# Side-chain changes in a minibinder against ribosomal protein uS5

The target was small ribosomal subunit protein uS5 from Candidatus Shikimatogenerans: MNTNYIEKLIKLNKVCKVTKGRRCFSFNVIVVRGNTKGLISYGLGKSKEILDAINKANFNCRKNLIKVLLYKGTIPYKLIGKYKKSIVKIFPARNGIGIIANKYIKLLFYCLGLNNVYCKSIGSRNCHNIIKATFNALKQIKSLKQISRERNITINNIINYDN

The starting design was an 82-residue minibinder: SRKRKEALRKLLKEMKRDVRLSRKNIQMIIDNKEQNEKYADDDDDDDGDRASSDEAQKLIDKNKKELPEMIARYNRRLKKLQ

Predicted complex (target, then binder):
Amino acid sequence: MNTNYIEKLIKLNKVCKVTKGRRCFSFNVIVVRGNTKGLISYGLGKSKEILDAINKANFNCRKNLIKVLLYKGTIPYKLIGKYKKSIVKIFPARNGIGIIANKYIKLLFYCLGLNNVYCKSIGSRNCHNIIKATFNALKQIKSLKQISRERNITINNIINYDN
Amino acid sequence: SRKRKEALRKLLKEMKRDVRLSRKNIQMIIDNKEQNEKYADDDDDDDGDRASSDEAQKLIDKNKKELPEMIARYNRRLKKLQ
């Protein structure tokens, strides 16, 4: 496993909770972590202290780690992911297009290692829901070896078929 | 003694880790603040609880100020083991 990870803070919320007639503030953070080579995760953290919340979020990234099979800095085919009322559509893009996505997804794709991708979010723009929908979409990428086994075709034919 | 030497090594390792993490986490807040300022009108946020740019800067300043204090506390603990 590559040890050169990048961590990015996606969202920082300061949340007020009233307990026993007093205001109590806490921080909710969302962090993404990736190695720019196909490993990506996200984590949530909550604490009264901001640095502790970030530490908790980074630790929780271990629970959501996935490996995404990338092809030449983009995804191999169109993907659609959904979580609650958020729908994320991810499209491959040619070299030079860059990452065209919502600011939260752009950071995620940077940490993942995508260089050229078009991504459209539909419905709820809640940050957590969008991130979860994106992960649900990315989990659907199957290896070329797995696709070949499922469809009784060679890996070279898969590459040629997809362009 | 052997126990004292191991306690010293363990404390020094803990200090180096905590300082490194604190600096990294402060930089993550800085980067997040810059990202939010760059795309201020870009997204429909899901709540009003997002820390403002001013609140983020106050967190940055507070934690940068507190980092030397944390180092000083570690240095005092290290001296007690020597």
């Amino acid at each position: 496993m590559n040890t050169n990870y990048i961590e990015k803070l996606i969202k920082l919320n300061k949340v007020c909770k009233v307990t026993k007639g007093r205001r109590c503030f806490s921080f909710n953070v969302i962090v993404v972590r990736g190695n720019t080579k196909g490993l990506i995760s996200y984590g949530l953290g909550k604490s009264k202290e901001i640095l502790d919340a970030i530490n908790k979020a980074n630790f929780n990234c271990r629970k959501n780690l996935i490996k995404v099979l990338l092809y030449k800095g983009t995804i191999p085919y169109k993907l659609i992911g959904k979580y609650k009322k958020s729908i994320v559509k991810i499209f491959p893009a040619r070299n030079g297009i860059g990452i065209i996505a919502n600011k939260y997804i752009k950071l995620l794709f940077y940490c993942l290692g995508l260089n050229n991708v078009y991504c459209k979010s539909i419905g709820s723009r809640n940050c957590h829901n969008i991130i979860k929908a994106t992960f649900n979409a990315l989990k659907q990428i199957k290896s070329l070896k797995q696709i070949s086994r499922e469809r009784n075709i060679t890996i070279n034919n898969i590459i040629n078929y997809d362009n | 003694s052997r126990k004292r030497k191991e306690a010293l090594r363990k404390l020094l390792k803990e200090m180096k880790r905590d300082v490194r993490l604190s600096r990294k986490n402060i930089q993550m807040i800085i980067d997040n603040k810059e990202q939010n300022e760059k795309y201020a009108d870009d997204d429909d946020d899901d709540d009003g609880d997002r820390a403002s740019s001013d609140e983020a800067q106050k967190l940055i300043d507070k934690n940068k100020k507190e980092l030397p204090e944390m180092i000083a506390r570690y240095n005092r603990r290290l001296k007690k083991l020597q």

The site comprised a target strand running from E7 to V15, a helix bearing I50, L51 and I54, and a basic region around K103 and R125. The binder met it with two helices and the acidic loop between them. All structures and outcomes were computed, and none was confirmed by experiment.

Each candidate was compared with the baseline, the best design up to that point, and its changes were kept only where stated.

## 1. Positions 43 and 44

The changes were D to H at position 43, which grazed target K103 and Y104, and D to Q at position 44, which lay against target R125. They were predicted to make a far poorer binder. No reliable pose emerged, perhaps because the loop lost negative charge beside a basic surface.

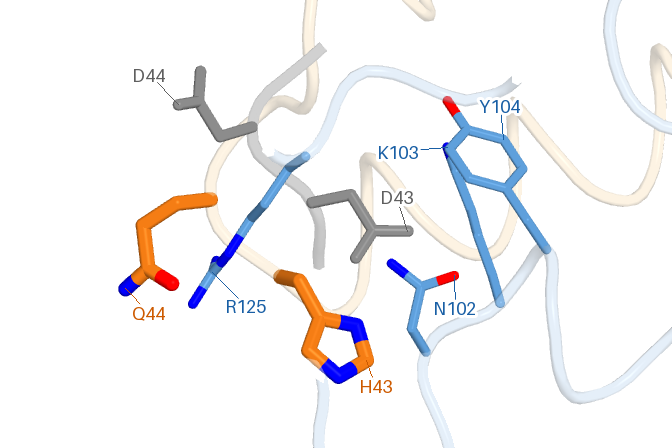
D to H at 43 and D to Q at 44 near target K103, Y104 and R125, with old side chains gray, new ones orange and target residues blue. Dashes in these pictures mark polar contacts in a single prediction; the text goes by what most predictions agree on, which may be fewer bonds.

## 2. Positions 28 and 32

M to F at position 28 replaced a contact with target E7, K8, L9, V31 and I54. N to F at position 32 replaced hydrogen bonds to the backbone of target L9 and I10. Modelling placed the candidate far below the baseline, without a dependable pose. The rings may have been too bulky, and phenylalanine's side chain cannot make those bonds.

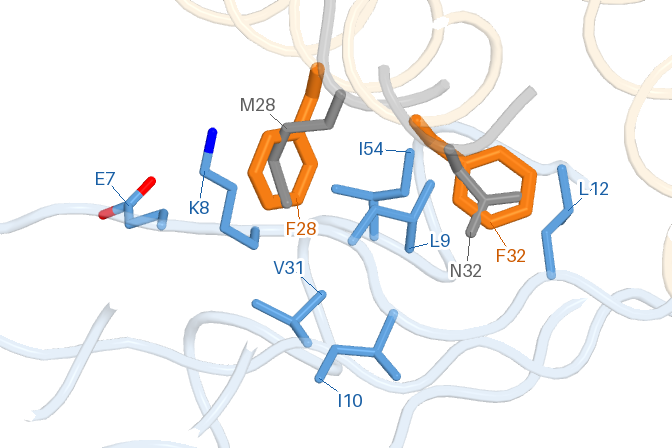
M to F at 28 and N to F at 32 near target L9, I10 and I54.

## 3. Positions 44 and 62

D to P at position 44, beside target R125, accompanied K to G at position 62, which brushed target E49. Predicted binding worsened greatly. The complex became uncertain, possibly through lost loop charge or glycine loosening the second helix.

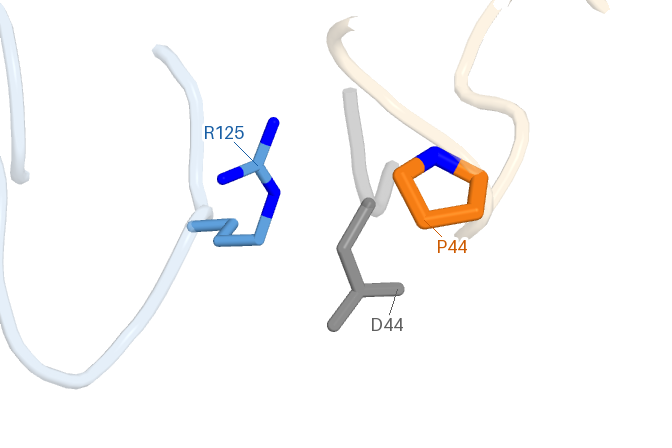
D to P at 44 near target R125.

## 4. Positions 24 and 49

K to R at position 24 altered a salt-bridge partner of target E7. D to N at position 49 altered a residue touching target N13 and V15 and bonded backbone to backbone with K14. The candidate was predicted to outbind the baseline and replaced it. Binder R24 hydrogen-bonded to target N55 and rested on N58, while binder N49 kept the old contacts. Arginine's longer reach may have helped, although neither change was tested alone.

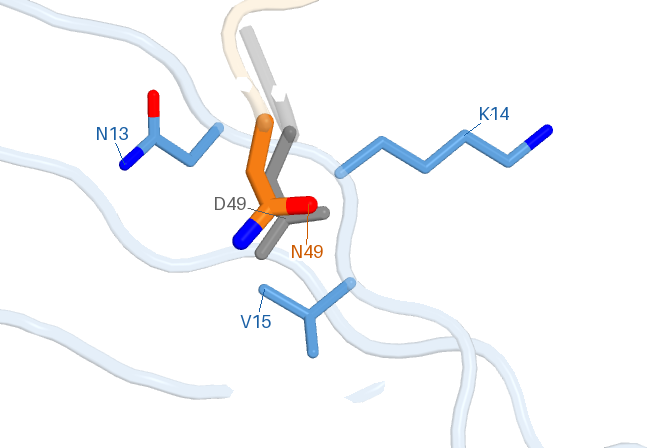
D to N at 49 near target N13, K14 and V15.

## 5. Positions 35 and 50

The changes were Q to D at position 35, against target L107, and R to I at position 50, which touched target K11, bonded to N13 and lay near the like-charged K103. The model indicated a weaker interface. Binder D35 gained a salt bridge to target K8, and the new isoleucine met target L12, K14 and F27. However, binder D31 lost its bridge to K8 and binder N32 its bond to target I10, which may have outweighed the gains.

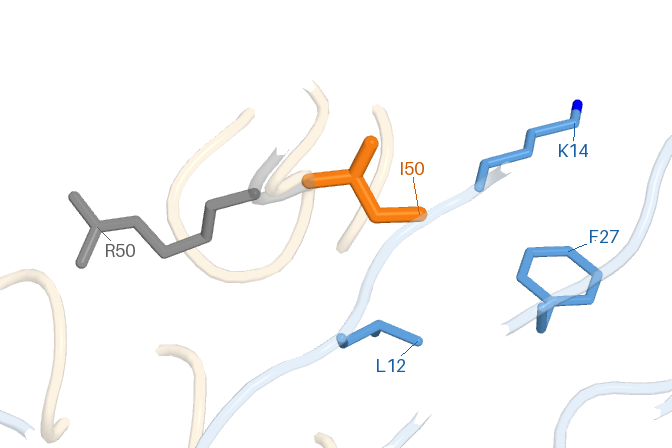
R to I at 50 near target L12, K14 and F27.

## 6. Positions 32 and 51

N to P at position 32, which bonded to target L9 and I10, came with A to V at position 51, whose backbone paired with target L12. Predicted binding was far weaker than the baseline's, and no pose was convincing. Proline probably disrupted the helix as well as removing the bonding amide.

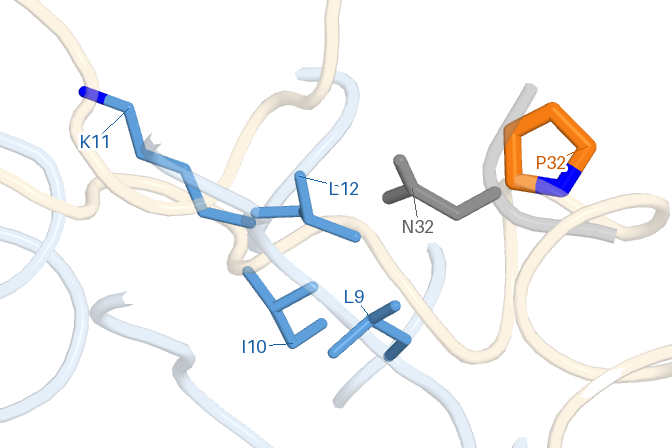
N to P at 32 near target L9 through L12.

## 7. Positions 26 and 50

I to K at position 26, marginally touching target L51, joined R to Y at position 50, beside target K11 and N13. The pair was predicted to leave a much poorer binder. With no trustworthy pose, the cause remained unclear.

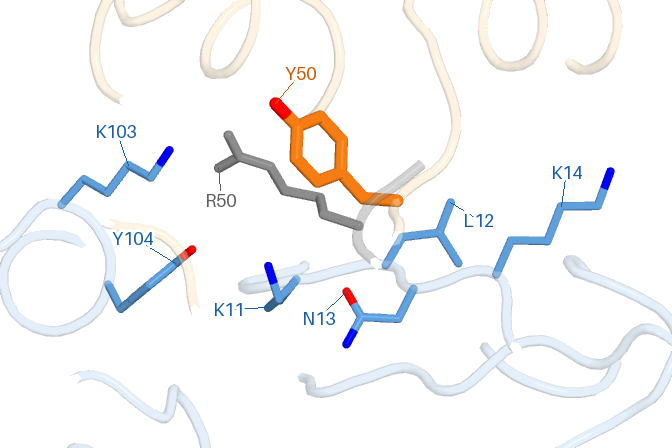
R to Y at 50 near target K11, N13 and K103.

## 8. Positions 29 and 35

The changes were I to Y at position 29, seated on target I50 and I54, and Q to L at position 35, against target L107. The computed ranking fell far below the baseline. No firm pose was found, and tyrosine may have overfilled the hydrophobic patch.

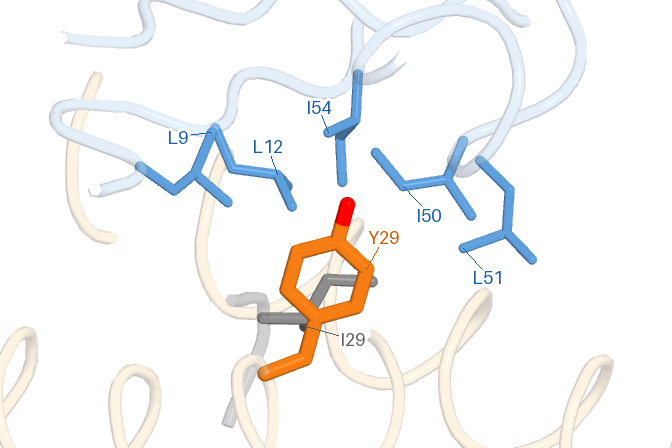
I to Y at 29 near target I50, L51 and I54.

## 9. Positions 24 and 49

R to S at position 24 shortened the contact with target N55 and N58, and N to D at position 49 restored the original residue beside target N13 through V15. Predicted binding deteriorated sharply, leaving no reliable pose. Because the starting design had tolerated D49, the short serine was the likelier cause.

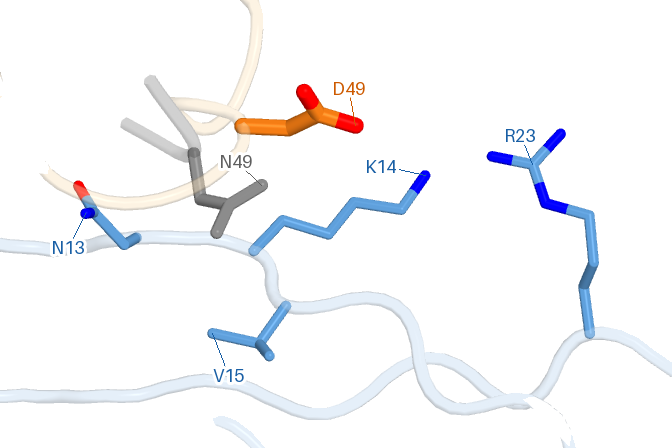
N to D at 49 near target N13, K14 and V15.

## 10. Positions 29 and 43

I to W at position 29, on target I50 and I54, accompanied D to M at position 43, which in this baseline formed a salt bridge with target K103. The candidate was predicted to underperform the baseline badly. Its placement was uncertain, consistent with crowding by another large ring, although the lost charge could have contributed.

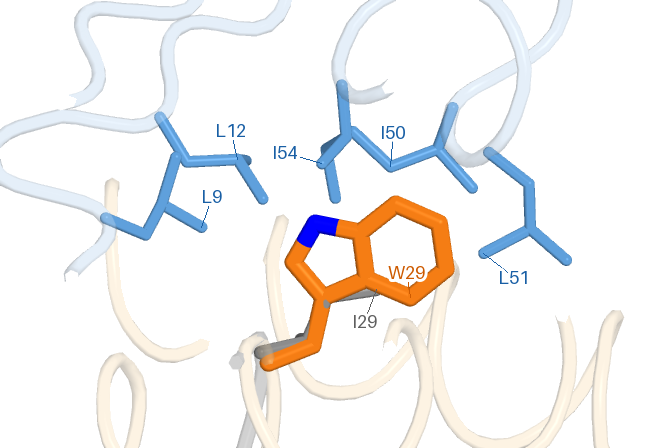
I to W at 29 near target I50, L51 and I54.

## 11. Positions 29 and 51

The changes were I to F at position 29, on target I50 and I54, and A to L at position 51, against target L12. The model indicated a greatly weakened interface and gave no dependable pose. Either larger side chain may have lacked room.

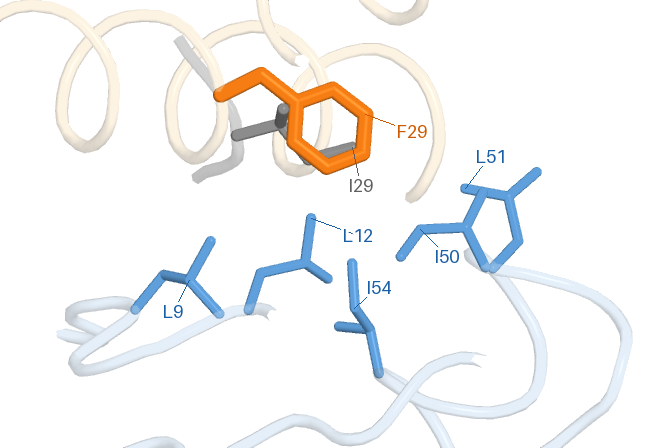
I to F at 29 near target L12, I50 and I54.

## 12. Positions 26 and 39

I to L at position 26, at the edge of target L51, came with Y to D at position 39, which lay on target K103 and hydrogen-bonded to K106. Predicted binding was much weaker, without a settled pose. Aspartate's favorable charge may not have compensated for tyrosine's reach and packing surface.

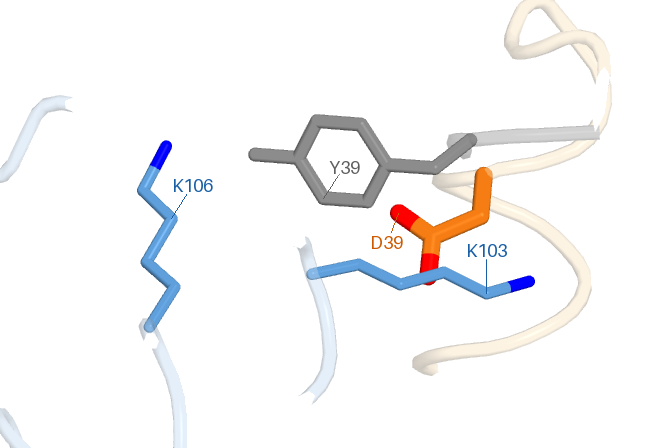
Y to D at 39 near target K103 and K106.

## 13. Positions 45 and 63

D to L at position 45 replaced a salt bridge with target K11, and N to T at position 63 replaced a contact with target L51. They were predicted to make a far poorer binder. Neither new residue held a consistent contact, and the pose shifted, costing binder D47 its own bridge to K11. New hydrogen bonds elsewhere apparently did not offset these losses.

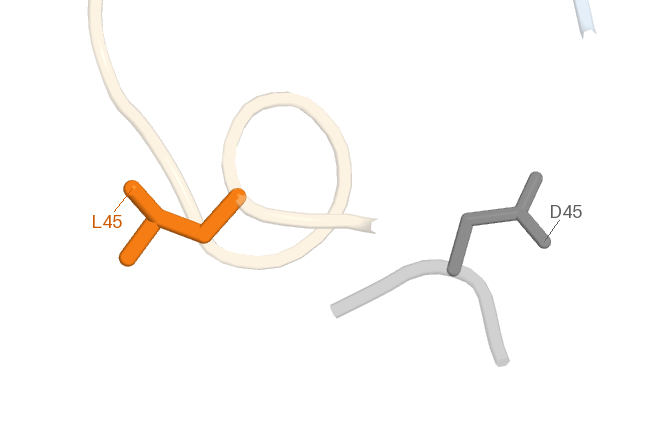
D to L at binder position 45.

## 14. Positions 32 and 50

N to E at position 32, bonded to target L9 and I10, joined R to V at position 50, beside target K11 and N13. Modelling ranked the candidate far below the baseline, with no credible pose. Unlike asparagine, charged glutamate cannot donate a side-chain hydrogen bond, which may have mattered here.

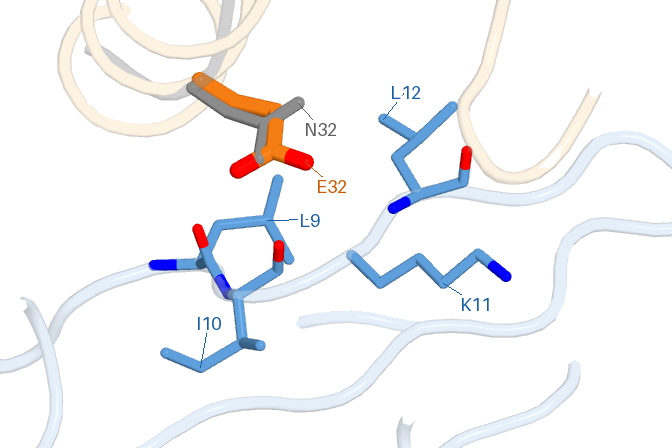
N to E at 32 near target L9 through L12.

## 15. Positions 35 and 42

The changes were Q to M at position 35, against target L107, and D to E at position 42, which had no consistent target contact. Predicted binding improved, and the candidate became the baseline. Binder M35 lay across target K103 and L107, binder E42 bonded to the K103 backbone, and binder N36 also gained a bond to K103. Flexibility and reach plausibly mattered, since the shorter D and L at position 35 had appeared in poorer candidates.

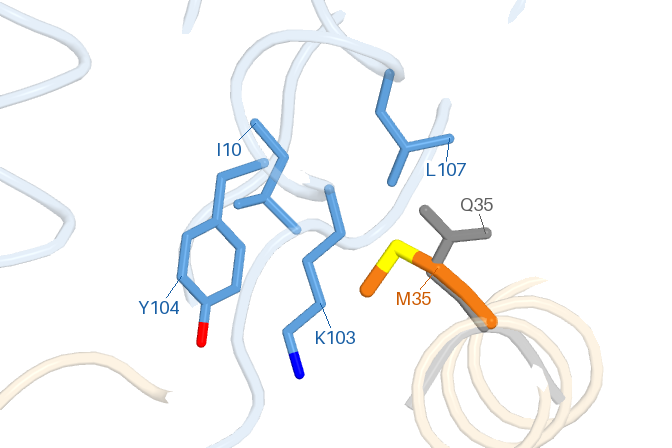
Q to M at 35 near target K103, Y104 and L107.

## 16. Positions 29 and 42

I to F at position 29, on target I50 and I54, accompanied E to D at position 42, which bonded to target K103. The candidate was predicted to fall far short of the baseline and had no firm pose. Earlier designs had tolerated D42, so suspicion again fell on the ring.

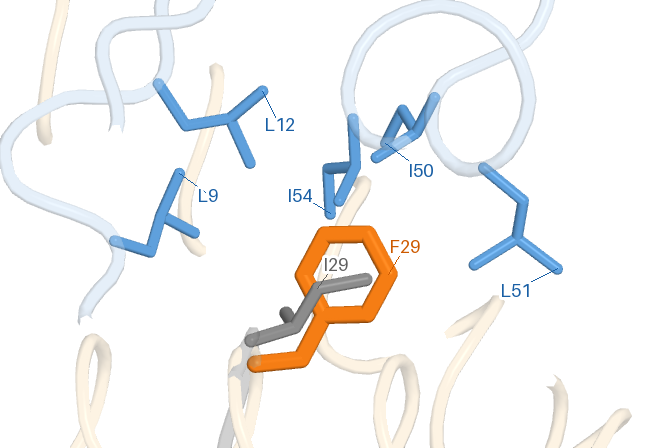
I to F at 29 near target L12, I50 and I54.

## 17. Positions 25 and 43

N to G at position 25 replaced hydrogen bonds to target L51 and N55 and packing against I54. D to P at position 43 altered a residue now only skimming target R125. The model indicated a stronger interface, and this became the baseline. Both new residues made only faint contact, but binder L21 reached target N55, binder E42 settled against target K103, and binder D45 bonded to target Y104 as D44 let go of it. The benefit was probably indirect, with glycine making room or proline shaping the loop.

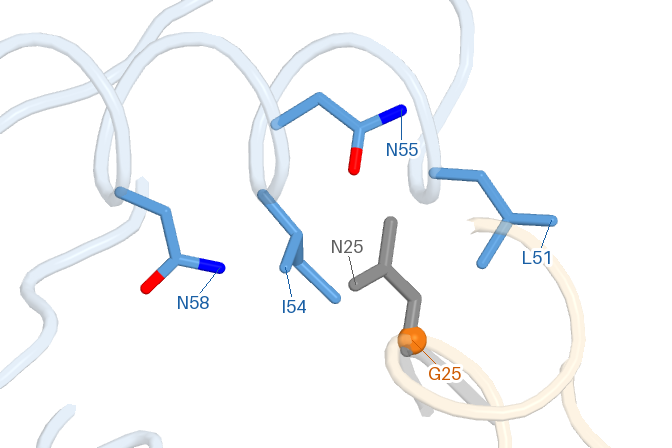
N to G at 25 near target L51, I54 and N55.

## 18. Positions 32 and 59

The changes were N to D at position 32, bonded to target L9 and I10, and L to I at position 59, against target L12, F27 and I50. Predicted binding was far weaker than the baseline's. Binder D32 still touched L9 but lost both backbone bonds, and binder I59 no longer reached L12. The missing amide donor was a likely cause, though it was not isolated.

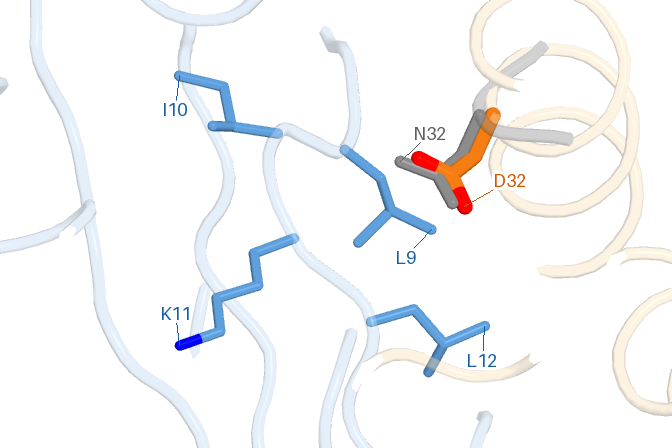
N to D at 32 near target L9 through L12.

## What the predictions favored

Candidate 17 was the best design overall, with a confidently modelled interface and a predicted standing far above the start: SRKRKEALRKLLKEMKRDVRLSRRGIQMIIDNKEMNEKYADEPDDDDGNRASSDEAQKLIDKNKKELPEMIARYNRRLKKLQ

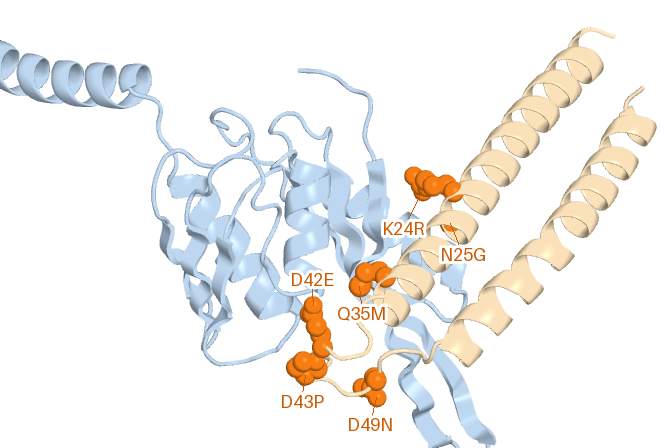
The final complex, with the target pale blue, the binder pale orange and side chains differing from the start as orange spheres.

It carried R24, G25, M35, E42, P43 and N49. These arrived in pairs, so their individual contributions remained unresolved.

The predictions favored aliphatic binder residues M28, I29 and L59 on the hydrophobic surface formed by target L9, L12, F27, I50 and I54. They also favored an amide at binder position 32 for the backbone of target L9 and I10, and backbone pairing of binder N49 and A51 with target K14 and L12.

Around that core, the preferred binder side chains were long: R24 toward target N55 and N58, and M35, Y39 and E42 around target K103. Binder D44, D45 and D46 supplied negative charge for target K103, K11 and R125, respectively, whereas position 43 accepted proline.

The models argued against aromatic rings at position 29, replacing N32 or R50, enlarging A51, and removing the acid at position 44 or 45, although each was tested only alongside another change.